The target is a glyoxalase-like domain-containing protein from Actinomycetota.

Target sequence: MTISIYATSFDAADAATLAAFWAAALGRDMNPGATPESASLPATDVDQPILFHGVPEAKTVKNRLHLDLITKDFDIDLARLLSLGATKLASFPAWTTLADPEGNEFDLIRG

Starting nanobody (both chains are numbered sequentially, with no antibody scheme): QVQLVESGGGLVQPGRSLRLSCAASGYNIRFALLAWYRQAPGKQRELVASINALGDTRYADSVKGRFTISRDNGKNTVYLQMNSLKPEDTAVYYCNVRGRNYWGQGTQVTVSS

Computed backbone of the complex, before any changes:
Amino acid sequence: MTISIYATSFDAADAATLAAFWAAALGRDMNPGATPESASLPATDVDQPILFHGVPEAKTVKNRLHLDLITKDFDIDLARLLSLGATKLASFPAWTTLADPEGNEFDLIRG
Amino acid sequence: QVQLVESGGGLVQPGRSLRLSCAASGYNIRFALLAWYRQAPGKQRELVASINALGDTRYADSVKGRFTISRDNGKNTVYLQMNSLKPEDTAVYYCNVRGRNYWGQGTQVTVSS
């Protein structure tokens, strides 16, 4: 069997802007040459690439796929993500659901 | 709890200038795609200008060379400098975070002799 997950891809209103948020949120680099139509974060030792594609369609409903982020420094990282432009959608004992600047839902989980 | 508040509109003569401001609270604009829209009576809301997190701007053809969008992330505020105003610029102007349903209440701009 030779199939594997290569990357996570986001559709975005502005690929460069959304990529910049996720790069800051994850402490990762962006590849050079980002535009509103195309941007990416290169792979790291532990994480696969993240790709961003500009599309004309807006998000209208809740995503049926989302990222789960885990942290040992929950209160610090939650505050930091909010300062970067994430918004809090719901809080639970073991995680908080957030939206990125374009409204894509993701979870921050207590490690 | 997210609020966008526009200000700076008013009644001005043709050829004059206005500067619109939109202050955001409850949402940090640092990595947002920001836009100004306008809506004249009886018309659909139209995109006037946008600015991304990297400072790239886009403008409607009808305002190119006359209007300038800018952002001040430290003040959590987006601006629209409107020069050489024409009667056809008369509209309510709204700021918006693209990709989210965050809209201000609007500020009226009226250009009339």
């Amino acid at each position: 069997m030779t199939i594997s997950i290569y990357a996570t891809s986001f559709d975005a209103a502005d690929a460069a802007t959304l990529a910049a948020f996720w790069a800051a949120a994850l402490g990762r680099d962006m590849n050079p040459g980002a535009t509103p139509e195309s941007a990416s974060l290169p792979a790291t030792d532990v994480d696969q690439p993240i790709l961003f594609h500009g599309v004309p369609e807006a998000k209208t409903v809740k995503n049926r796929l989302h990222l789960d982020l885990i942290t040992k420094d929950f209160d610090i990282d939650l505050a930091r993500l909010l300062s970067l432009g994430a918004t809090k959608l719901a809080s639970f004992p073991a995680w908080t659901t957030l939206a990125d600047p374009e409204g894509n839902e993701f979870d921050l989980i207590r490690g | 709890q997210v609020q966008l508040v526009e200000s700076g509109g008013g009644l001005v003569q043709p050829g004059r200038s206005l500067r619109l401001s939109c202050a955001a609270s409850g949402y940090n604009i640092r990595f947002a795609l920001l836009a100004w829209y306008r809506q004249a009576p009886g018309k659909q809301r139209e995109l006037v200008a946008s600015i991304n997190a990297l400072g790239d701007t886009r403008y409607a053809d009808s305002v190119k060379g006359r209007f300038t969008i800018s952002r001040d992330n430290g003040k959590n505020t987006v601006y629209l400098q409107m020069n050489s105003l024409k009667p056809e610029d008369t509209a309510v102007y709204y700021c918006n975070v693209r990709g989210r349903n965050y809209w201000g209440q609007g500020t009226q701009v009226t250009v009339s002799s």

Every structure and effect described here comes from comparing predicted complexes, and none has been measured.

Against the target, the F31→V/L54→T variant is predicted to perform far worse than the starting design, which remains the incumbent. In CDR1, the binder's F31 lies against a hydrophobic patch formed by the target's A20, F21, A24 and L84, while L54 in CDR2 rests on the target's A16. The variant has no reliable pose. Both new side chains are shorter, so lost nonpolar contact is a plausible cause, though their shares can't be separated.

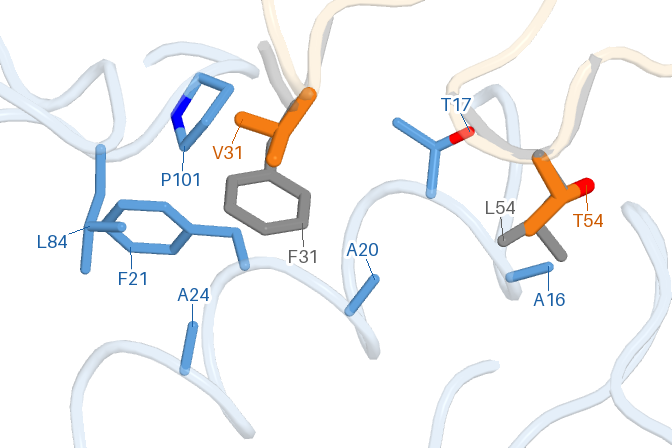
F31→V/L54→T laid onto the earlier pose near the target's A16, A20, F21 and L84, with old side chains in gray, new ones in orange and target residues in blue. Dashes in these pictures mark polar contacts in a single prediction; the text follows the consensus of the predictions, so the two can differ.

With Y27→S/A53→T, affinity will probably fall sharply. The binder's Y27, in CDR1, leans on the target's T87 and hydrogen-bonds to the backbone of P101. Its A53, in CDR2, sits against the target's T17 and bonds to it through its own backbone. The variant cannot be placed with confidence. Serine may be too short to replace the ring, threonine may crowd a close fit, or both.

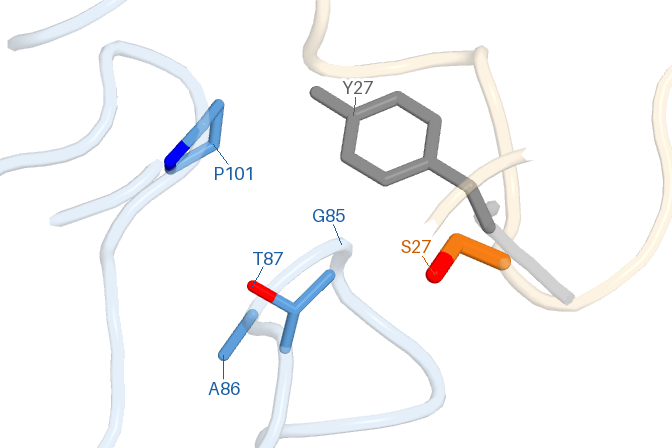
Y27→S superimposed on the earlier pose, beside the target's G85, T87 and P101.

The Y27→R/F31→R variant shows much poorer predicted binding, and no dependable complex emerges. Both aromatic rings give way to long, charged side chains. At binder position 31 this would push a charge into the target's hydrophobic patch, where shedding water is costly, but the substitution at 27 may contribute too.

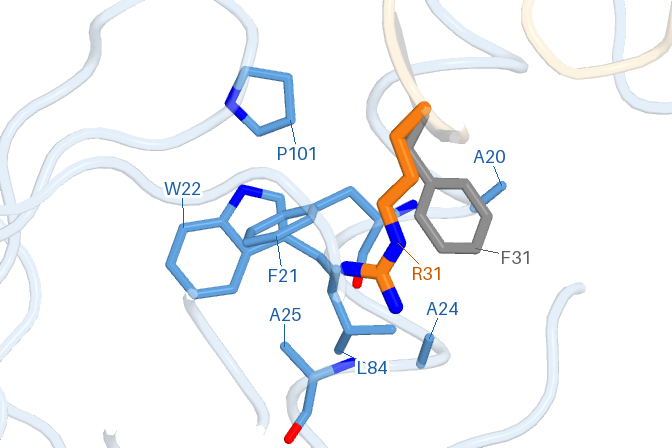
F31→R overlaid on the earlier pose, among the target's A20, F21, A24 and L84.

In the N28→S variant, the binder's modelled hold on the target is about the same, and the incumbent stays. In CDR1, N28 hydrogen-bonds to the backbone of the target's S83 and also lies against that residue. Serine keeps the bond and gives up the packing, which suggests that the extra bulk of asparagine adds little.

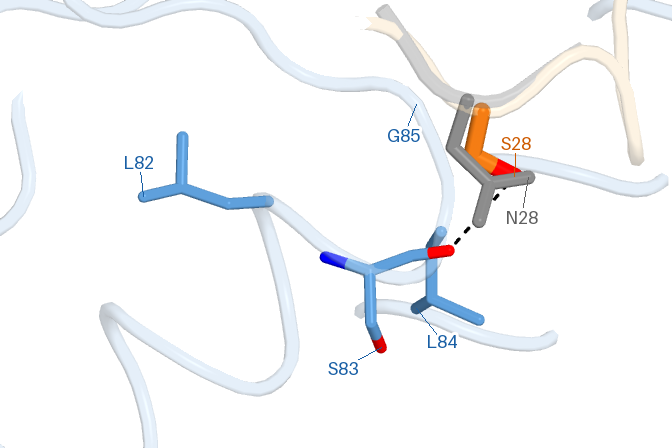
N28→S beside the target's S83 and L84.

The R30→G/R100→D variant is predicted to do far worse than the incumbent, with no credible pose. The binder's R30, in CDR1, only grazes the target's L84. Its R100, in CDR3, is much more involved, hydrogen-bonding to the target's T87 and the backbone of D100 and lying along P101, E102 and G103. Aspartate would lose that reach and bring a negative charge to an acidic loop. That is a likely explanation, although glycine could also loosen CDR1.

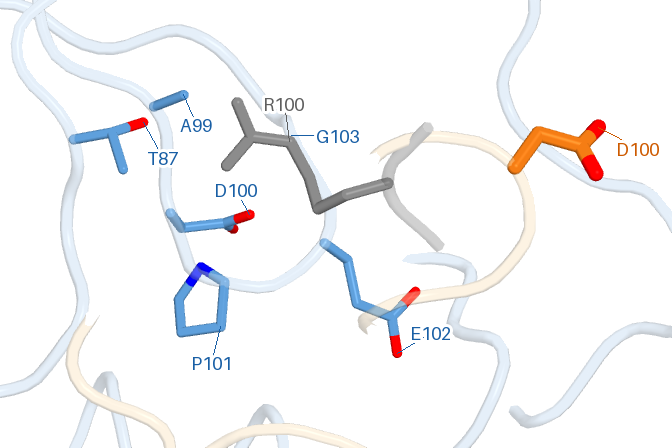
R100→D laid onto the earlier pose, facing the target's T87, D100, P101 and E102.

With A32→S, affinity is expected to rise, and this variant becomes the incumbent. Alanine at this CDR1 position only brushes the target's T17, and serine brushes both T17 and P101. Nearby, the binder's Y27 gains contact with the target's G85 but loses its bond to the P101 backbone, and the binder's L33 eases away from the target's A13. The loop may be settling differently, but these contacts don't clearly explain the gain.

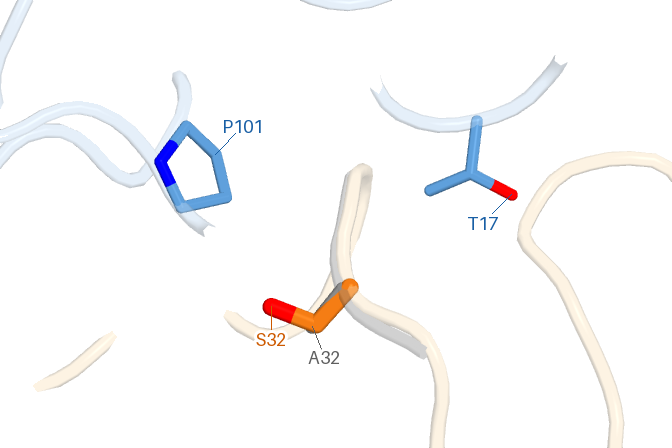
A32→S between the target's T17 and P101.

The N52→R variant shows far poorer computed binding. In CDR2, N52 sits against the target's D14 and hydrogen-bonds to it. Arginine might seem a natural partner for an aspartate, yet the variant finds no convincing pose. The likely lesson is that a compact polar group fits this spot, and opposite charges are little help if the side chain is too long for the space.

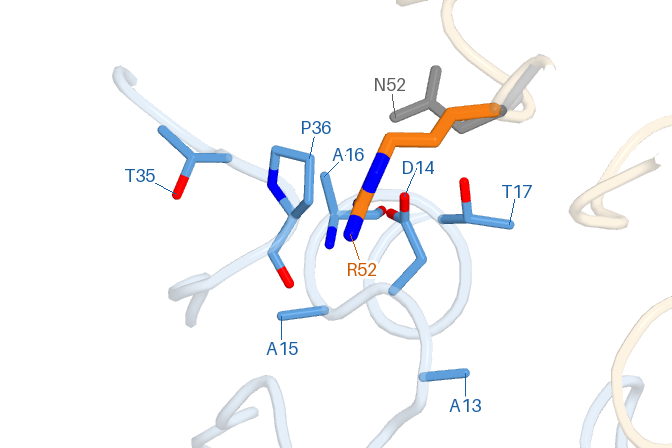
N52→R superimposed on the earlier pose, near the target's D14, T17 and P36.

In the Y27→K variant, the predicted hold is weaker. The binder's tyrosine lies on the target's G85 and T87, whereas lysine keeps the T87 contact and hydrogen-bonds to the G85 backbone. Meanwhile the binder's R100 loses its bond to the target's D100 backbone and its packing on P101. A second positive charge may be unsettling that arginine, at a cost the new bond doesn't repay.

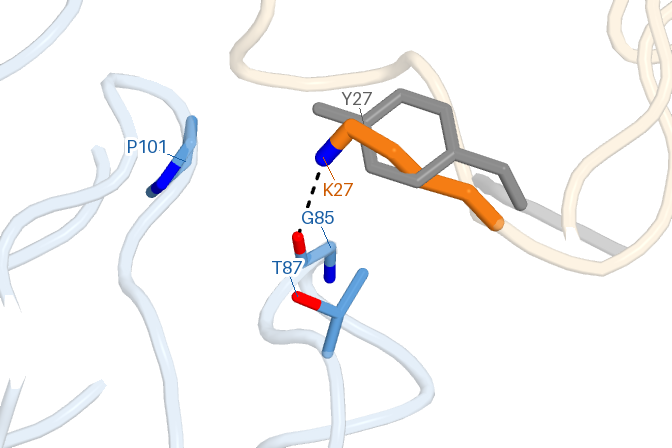
Y27→K beside the target's G85, T87 and P101.

Against the target, F31→Y/R100→F is expected to perform far worse than the incumbent, and its placement is uncertain. Tyrosine would add a hydroxyl to the ring that occupies the target's hydrophobic patch. Phenylalanine at binder position 100 would remove both the charge and the hydrogen-bond donors facing the target's acidic loop. Either could account for the loss.

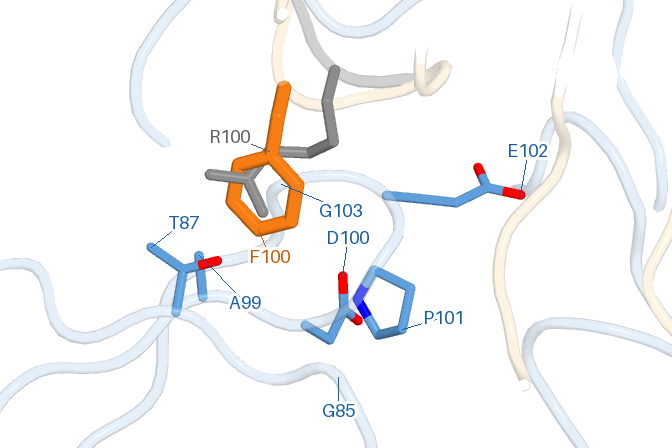
R100→F with the target's T87, D100, P101, E102 and G103.

With L33→S/L54→F, affinity will probably increase, and both substitutions pass into the incumbent. By now the binder's L33, in CDR1, makes only glancing contact with the target's A13, D14 and T17, and serine still skims the last two. At binder position 54, leucine reaches only the target's A16, while phenylalanine spreads across A16, A20 and M30. A broad ring suits that nonpolar surface and is the more visible explanation, though serine may help as well.

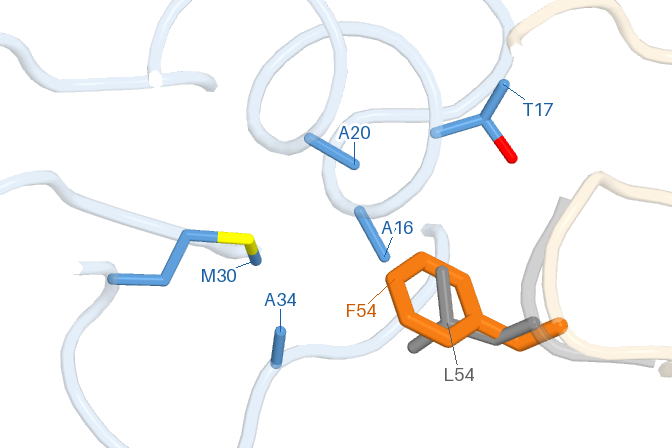
L54→F against the target's A16, A20 and M30.

Made on this new incumbent, N28→S shows essentially unchanged predicted binding and is not kept. As before, serine preserves the hydrogen bond to the target's S83 backbone while shedding the packing against it. Seeing this on two backgrounds supports the idea that either small polar side chain can do the job.

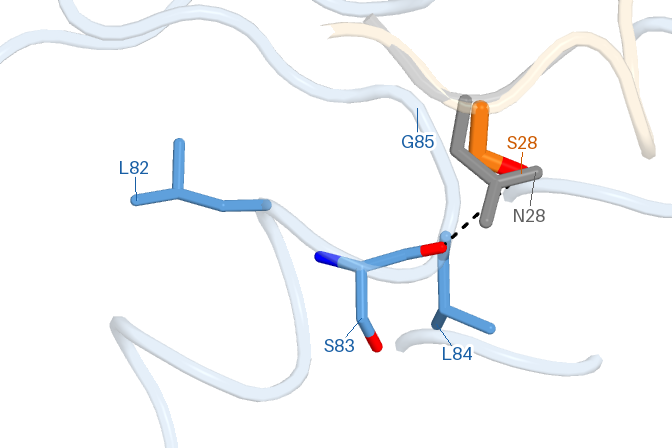
N28→S next to the target's L82, S83 and L84.

In the S32→T/R98→M variant, the modelled hold is much weaker. Threonine skims the target's T17 and P101 just as serine does. In CDR3, the binder's R98 lightly touches the target's P101, and methionine lightly touches P101 and E102. So small a shift in contacts doesn't explain the drop. The added methyl group, or the loss of a positive charge near the acidic loop, might matter.

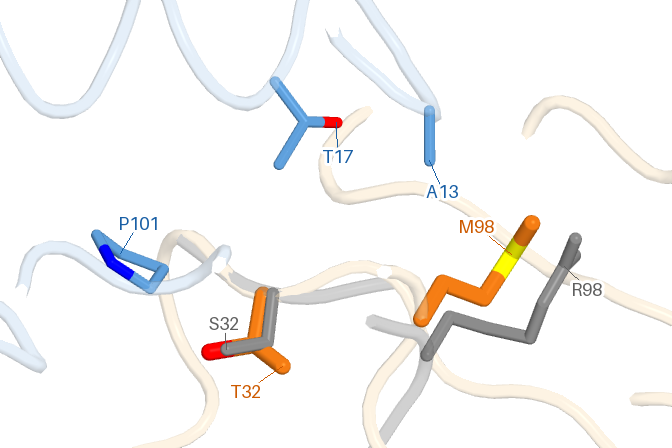
S32→T/R98→M near the target's A13, T17 and P101.

The R30→I variant is predicted to perform on par with the incumbent, which stays in place. Where the binder's arginine only grazes the target's L84, isoleucine settles against it. Pairing two aliphatic side chains makes chemical sense, but here the closer contact brings no clear benefit.

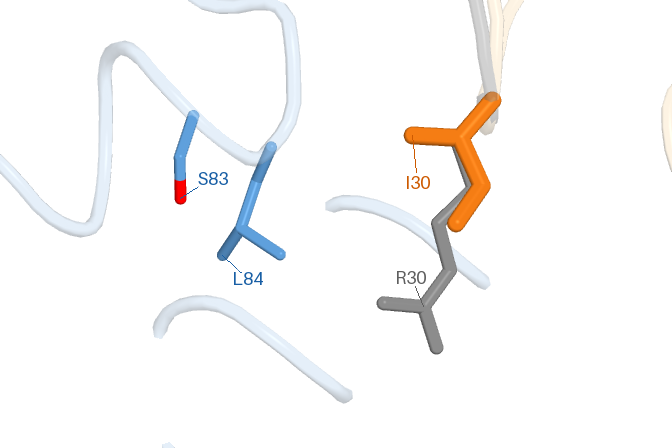
R30→I beside the target's S83 and L84.

With F54→Y, affinity is likely to decrease. The binder's ring still covers the target's A16 and A20, and tyrosine gains a hydrogen bond to the A16 backbone, but contact with M30 disappears. Since the only chemical difference is a hydroxyl, this surface appears to prefer a wholly nonpolar ring, even when the polar version makes an extra bond.

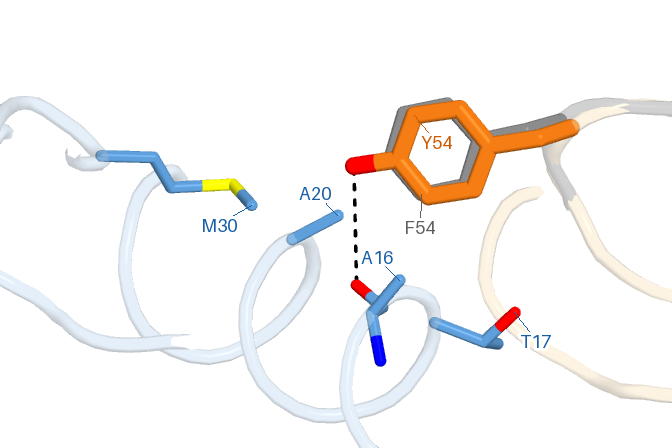
F54→Y with the target's A16, A20 and M30.

The Y27→V variant shows about the same computed binding and is not carried forward. Valine keeps the contact with the target's T87 and gives up G85. Elsewhere, the binder's S33 closes on the target's D14 and its G99 forms a backbone-to-backbone hydrogen bond with the target's K59, while its R100 loses the bond to the target's D100 backbone. Position 27 apparently doesn't need a ring, since a small hydrophobic side chain does better here than lysine did on the earlier incumbent.

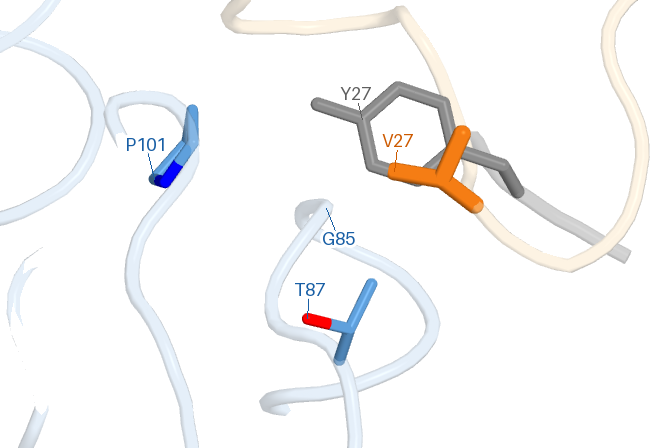
Y27→V near the target's G85, T87 and P101.

In the G99→Y variant, the predicted hold is far weaker. The binder's G99, in CDR3, makes only faint contact with the target's E102. Tyrosine presses on both A13 and E102, and the binder's F54 picks up the target's T17. The added contacts don't account for the loss. Glycine can adopt backbone shapes that other residues resist, so the loop may depend on that freedom, or there may be too little room for a ring.

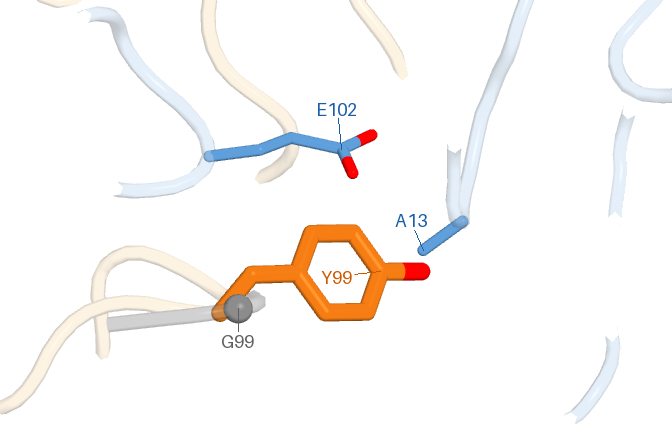
G99→Y between the target's A13 and E102.

Against the target, S33→K/N52→S is expected to perform far worse than the incumbent, and no trustworthy pose is found. Both binder positions face the target's D14, with S33 skimming it and N52 hydrogen-bonding to it. Serine may be too short to keep that bond, and lysine may crowd the site. As with N52→R, offering the aspartate a long positive side chain does not produce a better design.

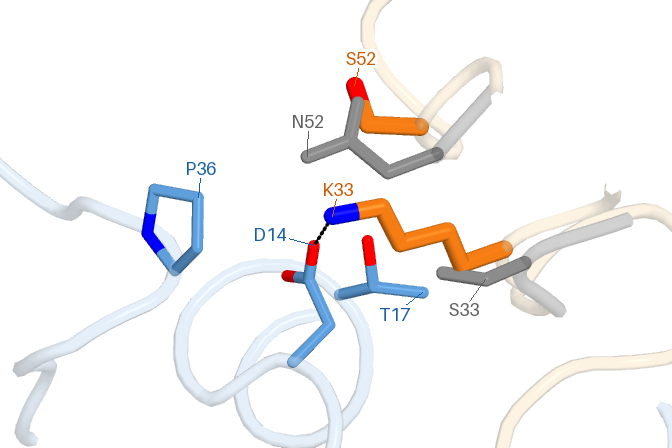
S33→K/N52→S laid onto the earlier pose, near the target's D14, T17 and P36.

With F54→L/G99→S, affinity will probably drop steeply. Leucine retreats to the target's A16 alone, giving up A20 and M30, while serine rests on the target's E102, which glycine hardly reaches. The result fits both a preference for phenylalanine at binder position 54 and a need for glycine at 99, without telling us how much each contributes.

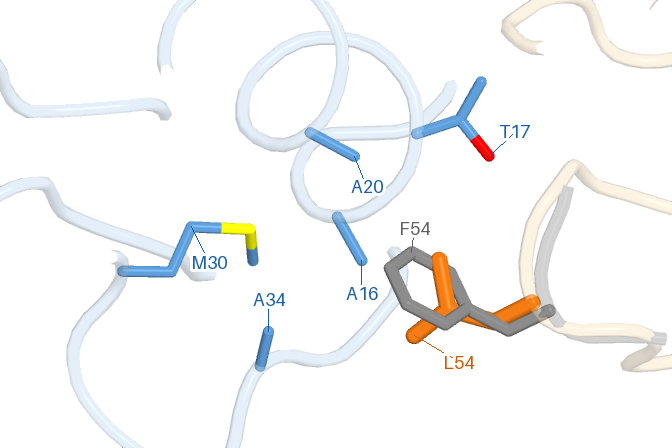
F54→L beside the target's A16, A20 and M30.

The Y27→F/R30→I variant shows better predicted binding and becomes the incumbent. Phenylalanine stays on the target's T87 but leaves G85, and isoleucine settles on the target's L84. The binder's framework residue V2 also meets T87, while its R100 loses the hydrogen bond there. The S33 contact with the target's D14 and the G99 bond to the target's K59 appear again, though they brought no net gain with Y27→V. Because R30→I alone made no clear difference, the benefit probably comes from removing the tyrosine hydroxyl, or from the two substitutions together.

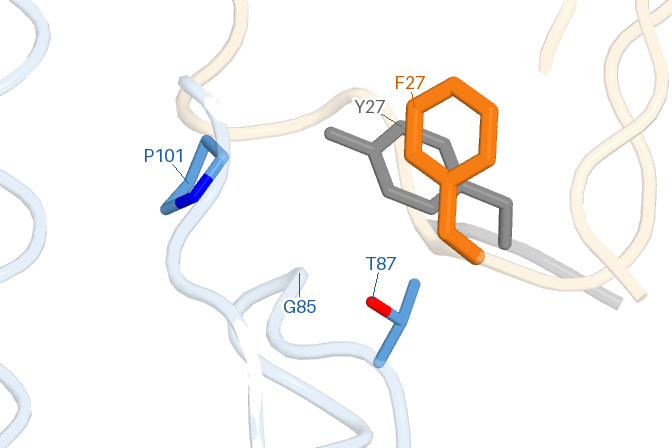
Y27→F with the target's G85, T87 and P101.

That variant is the best design overall. It carries Y27→F/R30→I/A32→S/L33→S/L54→F, has a confidently modelled interface, and is predicted to bind far better than the starting nanobody.

Final sequence: QVQLVESGGGLVQPGRSLRLSCAASGFNIIFSSLAWYRQAPGKQRELVASINAFGDTRYADSVKGRFTISRDNGKNTVYLQMNSLKPEDTAVYYCNVRGRNYWGQGTQVTVSS

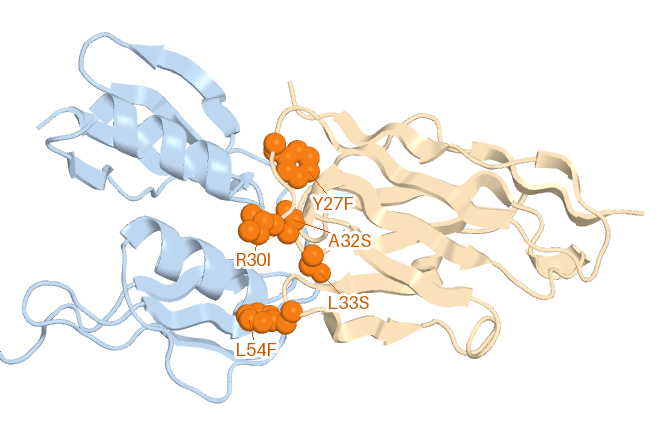
The whole final complex, with the target in pale blue, the binder in pale orange and side chains that differ from the start as orange spheres.

For this target, the predictions favor nonpolar side chains on its hydrophobic surfaces. The binder's F31 covers the target's A20, F21, A24 and L84, and every variant replacing it fared badly, though always with a second substitution. The binder's F54 covers the target's A16 and A20 and outperforms tyrosine. Binder position 27 suits a hydrophobic residue against the target's T87, with phenylalanine doing best in the company of I30 on the target's L84.

Around these, the predictions favor compact residues: N52 bonded to the target's D14, A53 close against T17, asparagine or serine at 28 for the target's S83 backbone, and serine at 32 and, less certainly, at 33. In CDR3 they favor keeping G99, whose backbone bonds to the target's K59, and R100 along the target's P101, E102 and G103, although R100 was never changed alone.

The substitutions to avoid, on this computed evidence, are long positive side chains at binder positions 27 and 52, a hydroxyl on the ring at 54 and bulk at 99. Changing 31, or removing the positive charge at 98 or 100, also looks risky. An extra hydrogen bond or contact is not enough in itself, as several variants gain one and are still predicted to bind less well.